# Tuning an antibody Fv against a Mucilaginibacter Arm DNA-binding domain protein

The target is an Arm DNA-binding domain-containing protein from an unclassified Mucilaginibacter, and the sequence here may be just one domain of it. The site combines strands bearing aromatic side chains with neighbouring loops rich in lysine.

Target sequence: MKTSQSFRVYFTIKSDKAKDGRAPLYAAVTVNKEKAFIALKQQISLSIWDFGKGAAKGTRDESRTVNAYLDEVRLSLGNCYKELLLKG

Starting Fv: VH: EVQLVESGGGLVQPGGSLRLSCAASGFTFSDTSTHWVRQAPGKGLEWVARINPDTGSTNYADSVKGRFTISADTSKNTAYLQMNSLRAEDTAVYYCARERDDDYYSNMAYWGQGTLVTVSS VL: DIQMTQSPSSLSASVGDRVTITCRASQDIIFLLAWYQQKPGKAPKLLIYSADSLESGVPSRFSGSGSGTDFTLTISSLQPEDFATYYCQQGQGLTWTFGQGTKVEIK

Modelled complex:
Amino acid sequence: MKTSQSFRVYFTIKSDKAKDGRAPLYAAVTVNKEKAFIALKQQISLSIWDFGKGAAKGTRDESRTVNAYLDEVRLSLGNCYKELLLKG
Amino acid sequence: EVQLVESGGGLVQPGGSLRLSCAASGFTFSDTSTHWVRQAPGKGLEWVARINPDTGSTNYADSVKGRFTISADTSKNTAYLQMNSLRAEDTAVYYCARERDDDYYSNMAYWGQGTLVTVSS
Amino acid sequence: DIQMTQSPSSLSASVGDRVTITCRASQDIIFLLAWYQQKPGKAPKLLIYSADSLESGVPSRFSGSGSGTDFTLTISSLQPEDFATYYCQQGQGLTWTFGQGTKVEIK
């Protein structure tokens, strides 16, 4: 049986909420055409964010730490979505 | 009802200055970004600047950076665009526009009527 | 800056026609794209936000689609009041940008 549902996770920052050159991170989640933003309670320097990739750029410690965190968030959200599919 | 009213447009010589105002009503000014968008005669829309009055964060188009300053006075529910070192290519209708409250979708739901700035000798 | 390329720059169509306007971003903007309608002498009016969400009060003949870099505005059955210029706008980057516009003329 083919489901009609899709699930995608994107990461972005909200630059208009920046203070001192740091902006809050968000996960943008889509389920089919429904969209939501989830605040990740983390901030990142505007200078190291890659909007096209949705990730921190370079090999600096901050970038590695943030990208590891984003990987954990993606897995967590994916697991939550899988649990919802099983329930319903 | 959300309303935005621009004022302060007029004729100015190259190198001169003008200050535009965008008076707002019908919303809380403190947490939603206000934008300036301009349109030269017969041309398309050009995004100019943004301010989030809650954070004070600003961003500018490269074409105006260093010459224009966006600001806000939340007590007057008004945003401003200070335009210095004006050039002929700054001639345009200037619109203020606003994002919807509690909306993360990066769009401008509310627009004023525009105010004309003419930079000419 | 993220460049937005809109196509076509102008078109002519008859009442009742299906009209399609496209917009391409120079990099991934996820779904942070809006469509605006502007009539002569008036401010722009928001039609579509988040690539495919219809703004309140906008007729259902307008629809949007796409994500990433390629986006489409469709008018399913063109009406006389739909002659206007249409703009796409990205809101992903530090600076926002508009497409150059598409003028729709009614035959």

All structures and binding effects described here are computed, not measured. Numbering runs sequentially along each chain and follows no antibody scheme.

At the start, heavy-chain CDR-H1 and CDR-H2 surround target Asp16, while CDR-H3 reaches target Lys14, Tyr26 and Phe37. The light chain covers the strand face around target Tyr10 and Phe37, along with target Lys35 and Phe51. Each mutant is made from and compared with the baseline, meaning the best design so far.

## Heavy-chain Thr55Ser + light-chain Gln92Phe

Heavy-chain Thr55Ser + light-chain Gln92Phe makes predicted binding weaker. The serine keeps threonine's hydrogen bond to the target Asp16 backbone and its contact with Lys17, and adds target Lys19. The phenylalanine still lies against target Phe51 but cannot make glutamine's hydrogen bonds to target Thr12 and the Phe51 backbone. Heavy-chain Arg50 also loses its bond to target Ser15. These polar losses plausibly explain the decline, and neither edit is kept.

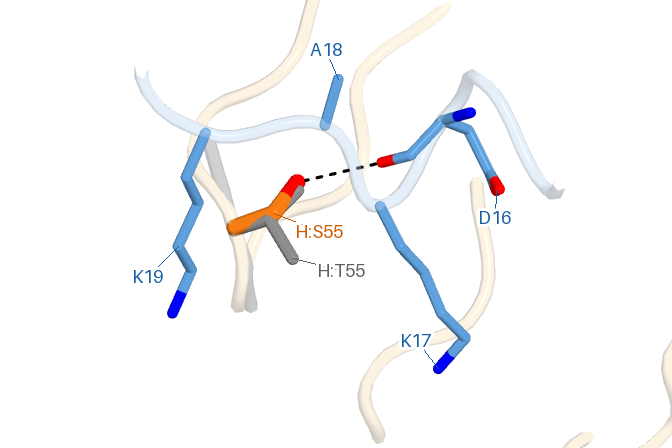
Heavy-chain Thr55Ser, with the old side chain gray, the new one orange, and target Asp16, Lys17, Ala18 and Lys19 blue. Here and below, any dashes link polar atoms that lie close in one sampled model; the text goes by what most predictions agree on, which may be fewer bonds.

## Heavy-chain Ser33His + Tyr104Phe + light-chain Asp52Asn

With heavy-chain Ser33His + Tyr104Phe + light-chain Asp52Asn, predicted affinity falls sharply. The complex cannot be modelled reliably, so only the old contacts are known. Histidine replaces a small hydrogen-bond partner of target Asp16, phenylalanine removes the hydroxyl from a ring lying against target Lys14, Tyr26 and Phe37, and asparagine removes the charge paired with target Lys35. Any of these could contribute.

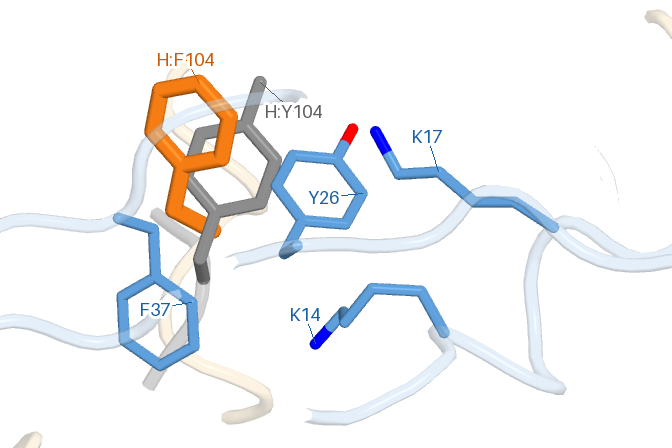
Heavy-chain Tyr104Phe beside target Lys14, Lys17, Tyr26 and Phe37.

## Heavy-chain Tyr105Leu + light-chain Phe31Met

Heavy-chain Tyr105Leu + light-chain Phe31Met leaves predicted binding much weaker, with no trustworthy placement of the Fv. In the baseline, the tyrosine touches target Phe37 and hydrogen-bonds to the Lys35 backbone, while the phenylalanine nestles among target Tyr10, Ala28, Thr30, Lys35 and Phe37. Removing both rings may cost too much flat surface against the strands.

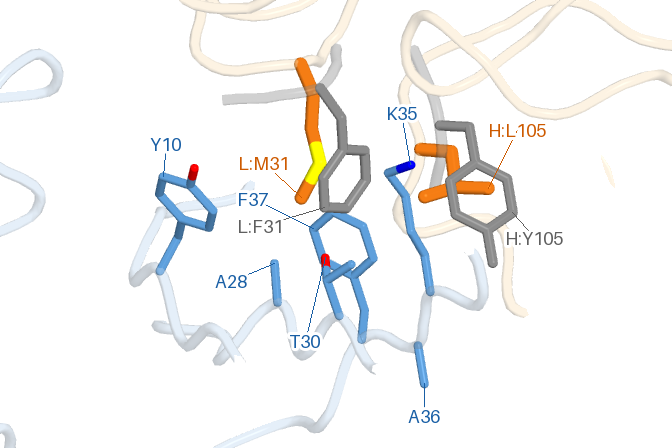
Light-chain Phe31Met and heavy-chain Tyr105Leu with target Tyr10, Ala28, Thr30, Lys35 and Phe37.

## Heavy-chain Tyr104Met

Heavy-chain Tyr104Met makes predicted binding stronger and becomes the baseline. Methionine contacts the same target residues as tyrosine (Lys14, Tyr26 and Phe37), although this position's backbone hydrogen bond to Lys14 disappears. The contacts alone do not explain the gain. Perhaps a flexible hydrophobic chain fits against the two target rings more comfortably than a third rigid ring does.

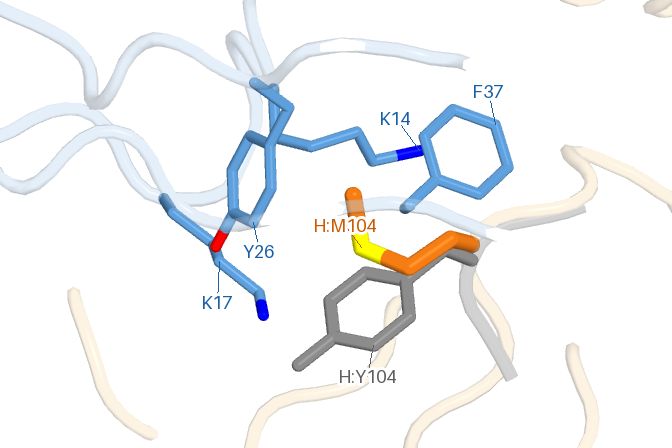
Heavy-chain Tyr104Met among target Lys14, Lys17, Tyr26 and Phe37.

## Heavy-chain Tyr105Val + Ser106Glu + light-chain Phe31Gln

For heavy-chain Tyr105Val + Ser106Glu + light-chain Phe31Gln, predicted affinity falls a long way. Valine makes no consistent contact with the target, and glutamine exchanges all of phenylalanine's packing for a hydrogen bond to target Arg8. Glutamate turns serine's hydrogen bond to target Lys14 into a salt bridge, but that lysine also ends up near the like-charged heavy-chain Arg50. The new polar contacts appear unable to replace the lost aromatic packing.

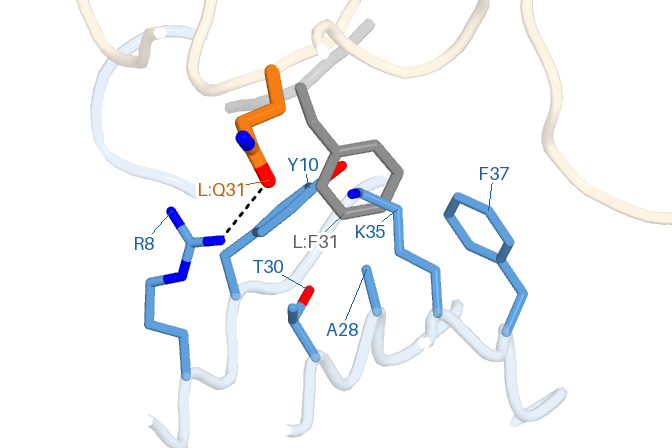
Light-chain Phe31Gln with target Arg8, Tyr10, Ala28, Thr30, Lys35 and Phe37.

## Heavy-chain Tyr105Asp + light-chain Leu94Phe

The mutant carrying heavy-chain Tyr105Asp + light-chain Leu94Phe has weaker predicted binding. Aspartate only grazes target Phe37 and loses the bond to the target Lys35 backbone. Phenylalanine keeps leucine's contact with target Phe51 and extends to Ser15 and Leu46. Nearby, target Ser15 trades its bond with heavy-chain Arg50 for one with the light-chain Gly93 backbone, and light-chain Gln92 loses its bond to the target Phe51 backbone. Losing the tyrosine is a likely cost, though it is not isolated.

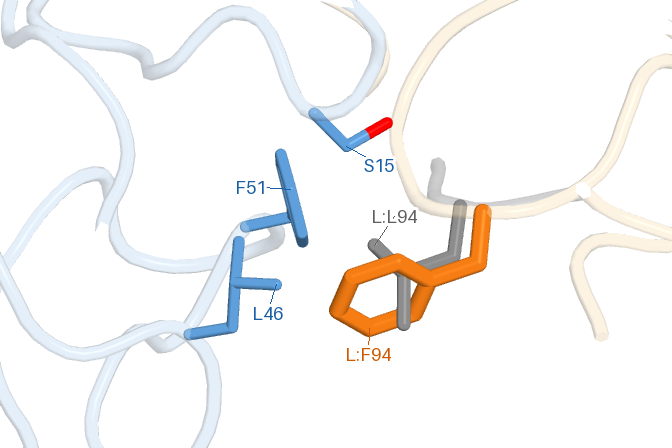
Light-chain Leu94Phe near target Ser15, Leu46 and Phe51.

## Heavy-chain Ser33Thr + Arg50Thr + Ser57Gly

When heavy-chain Ser33Thr + Arg50Thr + Ser57Gly go in together, predicted affinity falls. Heavy-chain Thr33 retains the hydrogen bond to target Asp16 and adds packing. The two shortened residues, however, lose their bonds to target Ser15 and scarcely reach Asp16. Light-chain Gly93 and Trp96 pick up contacts with this loop, apparently too little to compensate. Removing a positive charge beside an aspartate may also hurt.

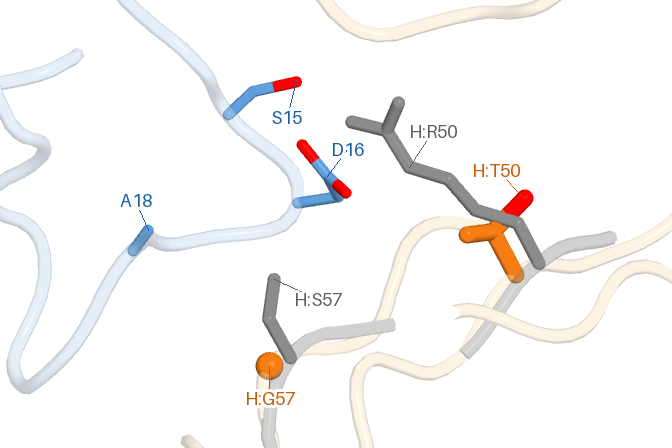
Heavy-chain Ser57Gly and Arg50Thr next to target Ser15, Asp16 and Ala18.

## Light-chain Phe31Tyr

Light-chain Phe31Tyr gives weaker predicted binding. The ring still meets target Ala28, Lys35 and Phe37 but loses Tyr10 and Thr30, while light-chain Leu32 gains contact with target Phe37. Since the only addition is a hydroxyl, the pocket seems to have little room for a polar tip.

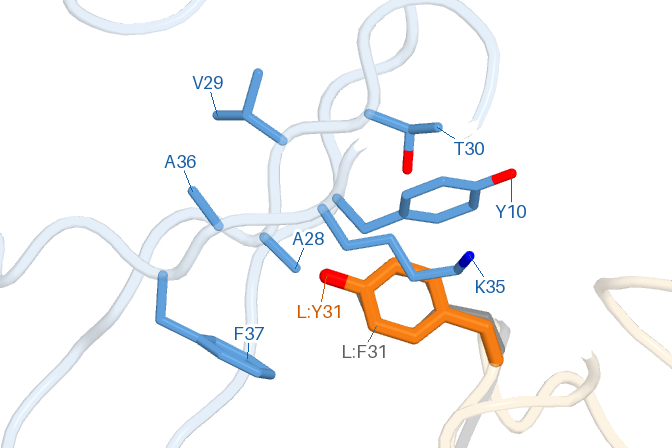
Light-chain Phe31Tyr with target Tyr10, Ala28, Thr30, Lys35 and Phe37.

## Light-chain Asp28Gln

With light-chain Asp28Gln, predicted affinity falls. Aspartate rests against target Gly52, whereas the longer glutamine only brushes target Tyr10, Phe51 and Gly52. Light-chain Phe31 loses target Thr30, and light-chain Gln92 loses its bond to target Thr12 and its packing against Phe51. This disturbance probably outweighs new contacts from heavy-chain Met104 to target Lys14 and from light-chain Leu32 to target Phe37.

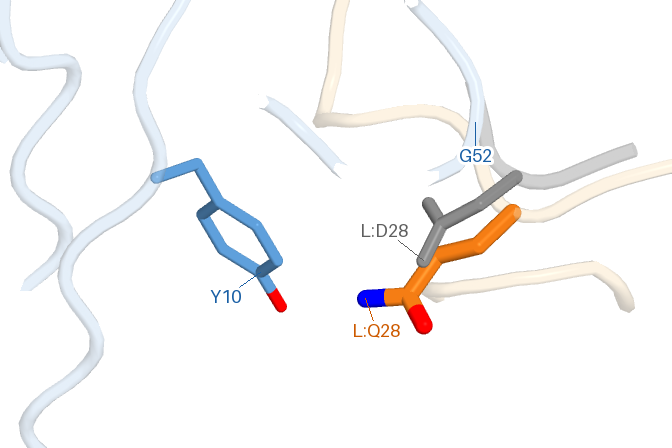
Light-chain Asp28Gln beside target Tyr10 and Gly52.

## Light-chain Asp52Pro

After light-chain Asp52Pro, predicted binding is weaker. Proline touches target Lys35 but cannot replace aspartate's salt bridge to it. Light-chain Ser50 also loses that lysine and light-chain Phe31 loses target Thr30, although light-chain Leu32 gains target Phe37. Both the missing charge and proline's restricted backbone could be responsible.

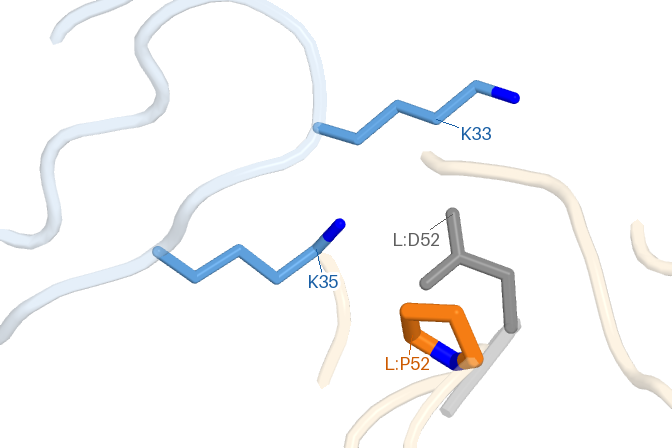
Light-chain Asp52Pro near target Lys33 and Lys35.

## Heavy-chain Asp103Asn + light-chain Ser50Thr

With heavy-chain Asp103Asn + light-chain Ser50Thr, predicted affinity rises, and both edits join heavy-chain Met104 in the baseline. The aspartate has no stable target contact, whereas the asparagine makes a backbone hydrogen bond to target Lys14. Threonine lies against target Lys35 as serine does, and light-chain Asp52 now also reaches target Lys33. A better-seated CDR-H3 or the extra methyl group could account for the gain, and this pair cannot separate them.

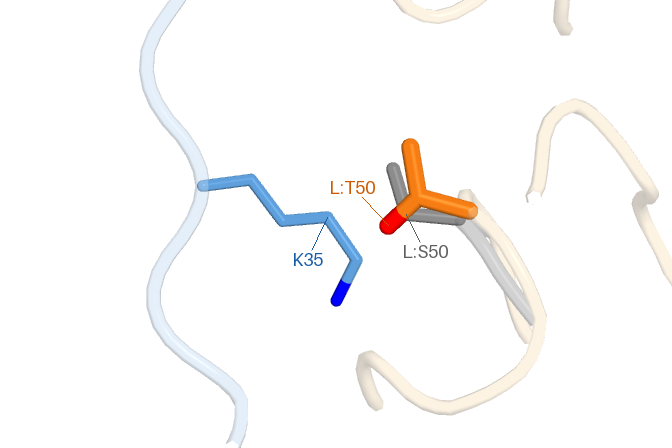
Light-chain Ser50Thr alongside target Lys35.

## Heavy-chain Met104Tyr + light-chain Ile30Phe + Leu32Trp

Heavy-chain Met104Tyr + light-chain Ile30Phe + Leu32Trp makes predicted binding far weaker, and no dependable bound structure emerges. In the baseline, the methionine sits against target Lys14, Tyr26 and Phe37, the isoleucine touches target Tyr10, and the leucine just reaches target Phe37. Restoring tyrosine undoes an earlier gain, and three larger side chains together might crowd the strand face.

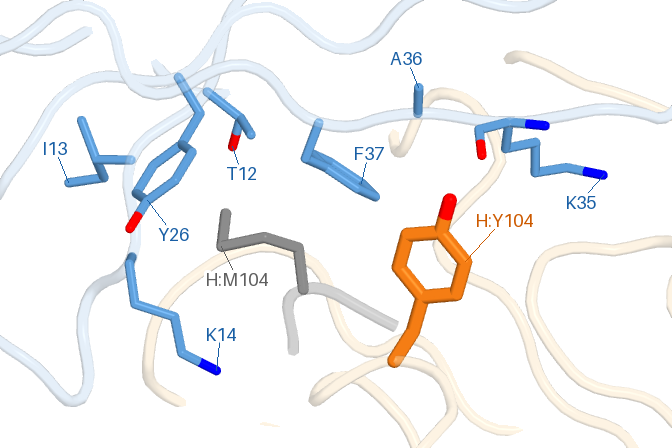
Heavy-chain Met104Tyr, overlaid on the baseline's pose, with target residues including Thr12, Lys14, Tyr26 and Phe37.

## Heavy-chain Asn52Tyr + light-chain Ile30Phe + Leu32Trp

Heavy-chain Asn52Tyr + light-chain Ile30Phe + Leu32Trp yields stronger predicted binding, and all three edits are carried forward. Phenylalanine keeps the contact with target Tyr10 and adds Gly52 and Gly54, whose lack of side chains lets a ring approach closely. Tryptophan packs against target Thr12 and Ala28, where leucine only skims Phe37.

Tyrosine gives up asparagine's bond to the target Asp16 backbone and lies across Asp16 and Lys17. Heavy-chain Thr55 leaves those two residues to bond with the target Ala18 backbone, and heavy-chain Ser57 stops packing against target Asp16.

The previous mutant has the same light-chain edits, so those rings are evidently acceptable in this heavy-chain setting. Their individual contributions remain unknown.

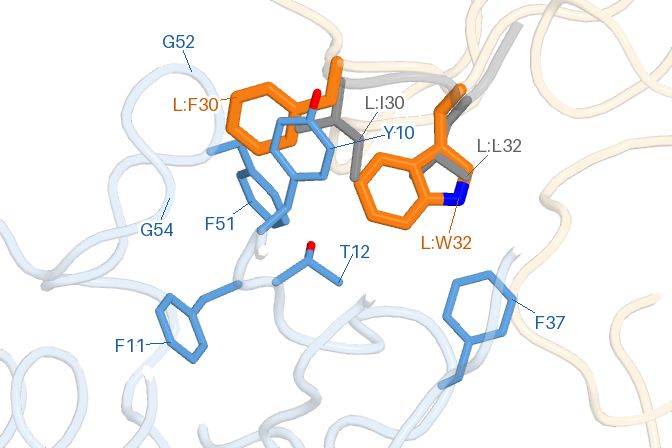
Light-chain Ile30Phe and Leu32Trp with target Tyr10, Thr12, Phe37, Phe51, Gly52 and Gly54.

## Heavy-chain Tyr52Leu + Glu99Tyr

On introducing heavy-chain Tyr52Leu + Glu99Tyr, predicted affinity falls steeply. Leucine retains target Asp16 but loses Lys17. Replacing glutamate removes a like charge near target Asp16, yet the incoming tyrosine hardly engages it. Heavy-chain Arg50 and Thr55 lose their hydrogen bonds, and light-chain Phe30 loses target Gly52. Any electrostatic relief seems outweighed by a looser fit around the loop.

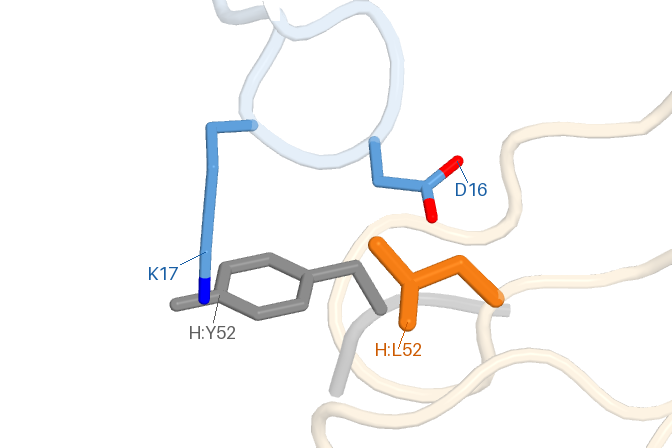
Heavy-chain Tyr52Leu beside target Asp16 and Lys17.

## Heavy-chain Tyr52Leu + light-chain Thr50Ser

For heavy-chain Tyr52Leu + light-chain Thr50Ser, predicted binding is much weaker, and the modelled complex is too uncertain to read. The edits remove the ring over target Asp16 and Lys17 and trim a threonine that, in this baseline, hydrogen-bonds to target Lys35 through both backbone and side chain. The leucine is common to two large losses, which makes it the leading suspect.

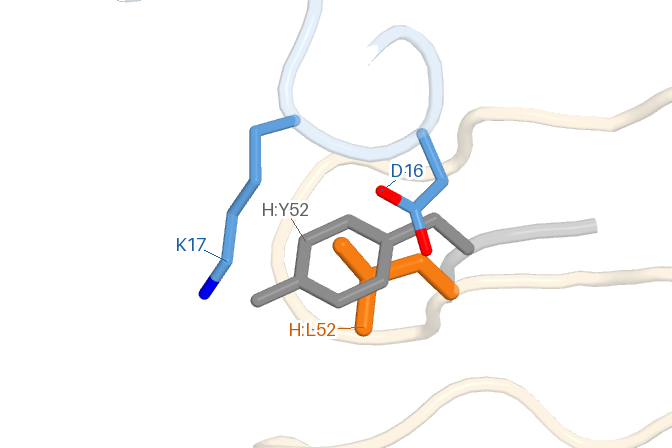
Heavy-chain Tyr52Leu in this mutant, with target Asp16 and Lys17.

## Heavy-chain Tyr52Asp

With heavy-chain Tyr52Asp alone, predicted affinity falls heavily. Aspartate still contacts target Asp16 and Lys17 and even forms a salt bridge with the lysine. Heavy-chain Thr55 shifts from target Ala18 back to Asp16 and Lys17, and heavy-chain Ser57 regains Asp16, but light-chain Phe30 loses both target glycines. The tyrosine's broad surface may help seat the whole Fv, and another carboxylate near target Asp16 may be unfavourable.

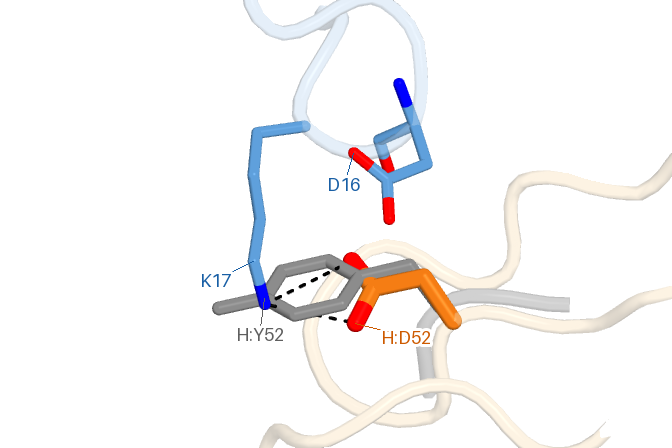
Heavy-chain Tyr52Asp next to target Asp16 and Lys17.

## Heavy-chain Thr55Ser

Heavy-chain Thr55Ser leaves predicted affinity essentially unchanged, so the baseline keeps threonine. Serine bonds to the backbone of target Asp16 instead of Ala18 and touches target Lys17 and Lys19, while heavy-chain Ser57 regains target Ser15 and Asp16. The loop appears to accept either arrangement. This points to light-chain Gln92Phe as the cost in the first mutant, although the baselines differ.

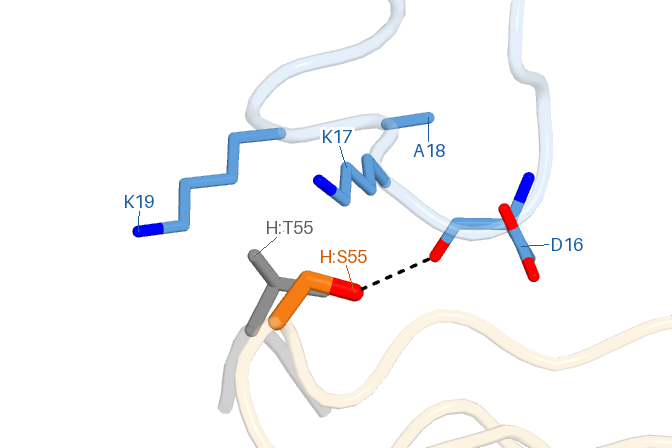
Heavy-chain Thr55Ser with target Asp16, Lys17, Ala18 and Lys19.

## The resulting design

The best design carries heavy-chain Asn52Tyr + Asp103Asn + Tyr104Met and light-chain Ile30Phe + Leu32Trp + Ser50Thr. Its predicted binding is much stronger than that of the starting Fv, and its interface is modelled with confidence.

Final Fv: VH: EVQLVESGGGLVQPGGSLRLSCAASGFTFSDTSTHWVRQAPGKGLEWVARIYPDTGSTNYADSVKGRFTISADTSKNTAYLQMNSLRAEDTAVYYCARERDDNMYSNMAYWGQGTLVTVSS VL: DIQMTQSPSSLSASVGDRVTITCRASQDIFFWLAWYQQKPGKAPKLLIYTADSLESGVPSRFSGSGSGTDFTLTISSLQPEDFATYYCQQGQGLTWTFGQGTKVEIK

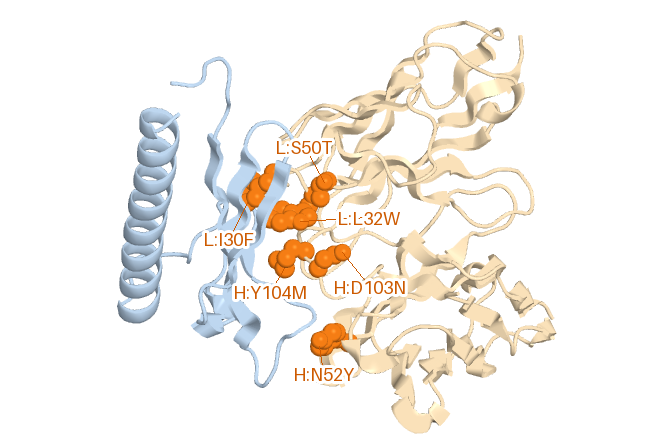
The whole final complex, with the target pale blue, the Fv pale orange, and side chains that differ from the start as orange spheres.

## What this target wants from a binder

On the strand face, the predictions favour an aromatic CDR-L1. Light-chain Phe31 fills the patch between target Tyr10 and Phe37, flanked by light-chain Phe30 and Trp32. Heavy-chain position 104 does better with methionine than tyrosine. Heavy-chain Tyr105 looks worth keeping against target Phe37, though it is only ever changed alongside other residues.

Around target Ser15 to Ala18, they favour heavy-chain Tyr52, supported by hydrogen bonds from heavy-chain Ser33, Arg50 and either threonine or serine at position 55. In the final model, heavy-chain Asp102 pairs with target Lys17, and the heavy-chain Asn103 backbone bonds to target Lys14. Light-chain Thr50, Asp52 and Ser53 give target Lys35 hydrogen bonds and a counter-charge, while light-chain Gln92 and Leu94 cover target Phe51.

The predictions argue against adding a hydroxyl to light-chain Phe31 or removing its ring, and against glutamine at light-chain 28 or proline at light-chain 52. They also disfavour trading a well-packed ring for a polar contact, even when that contact is a salt bridge to one of the target's lysines.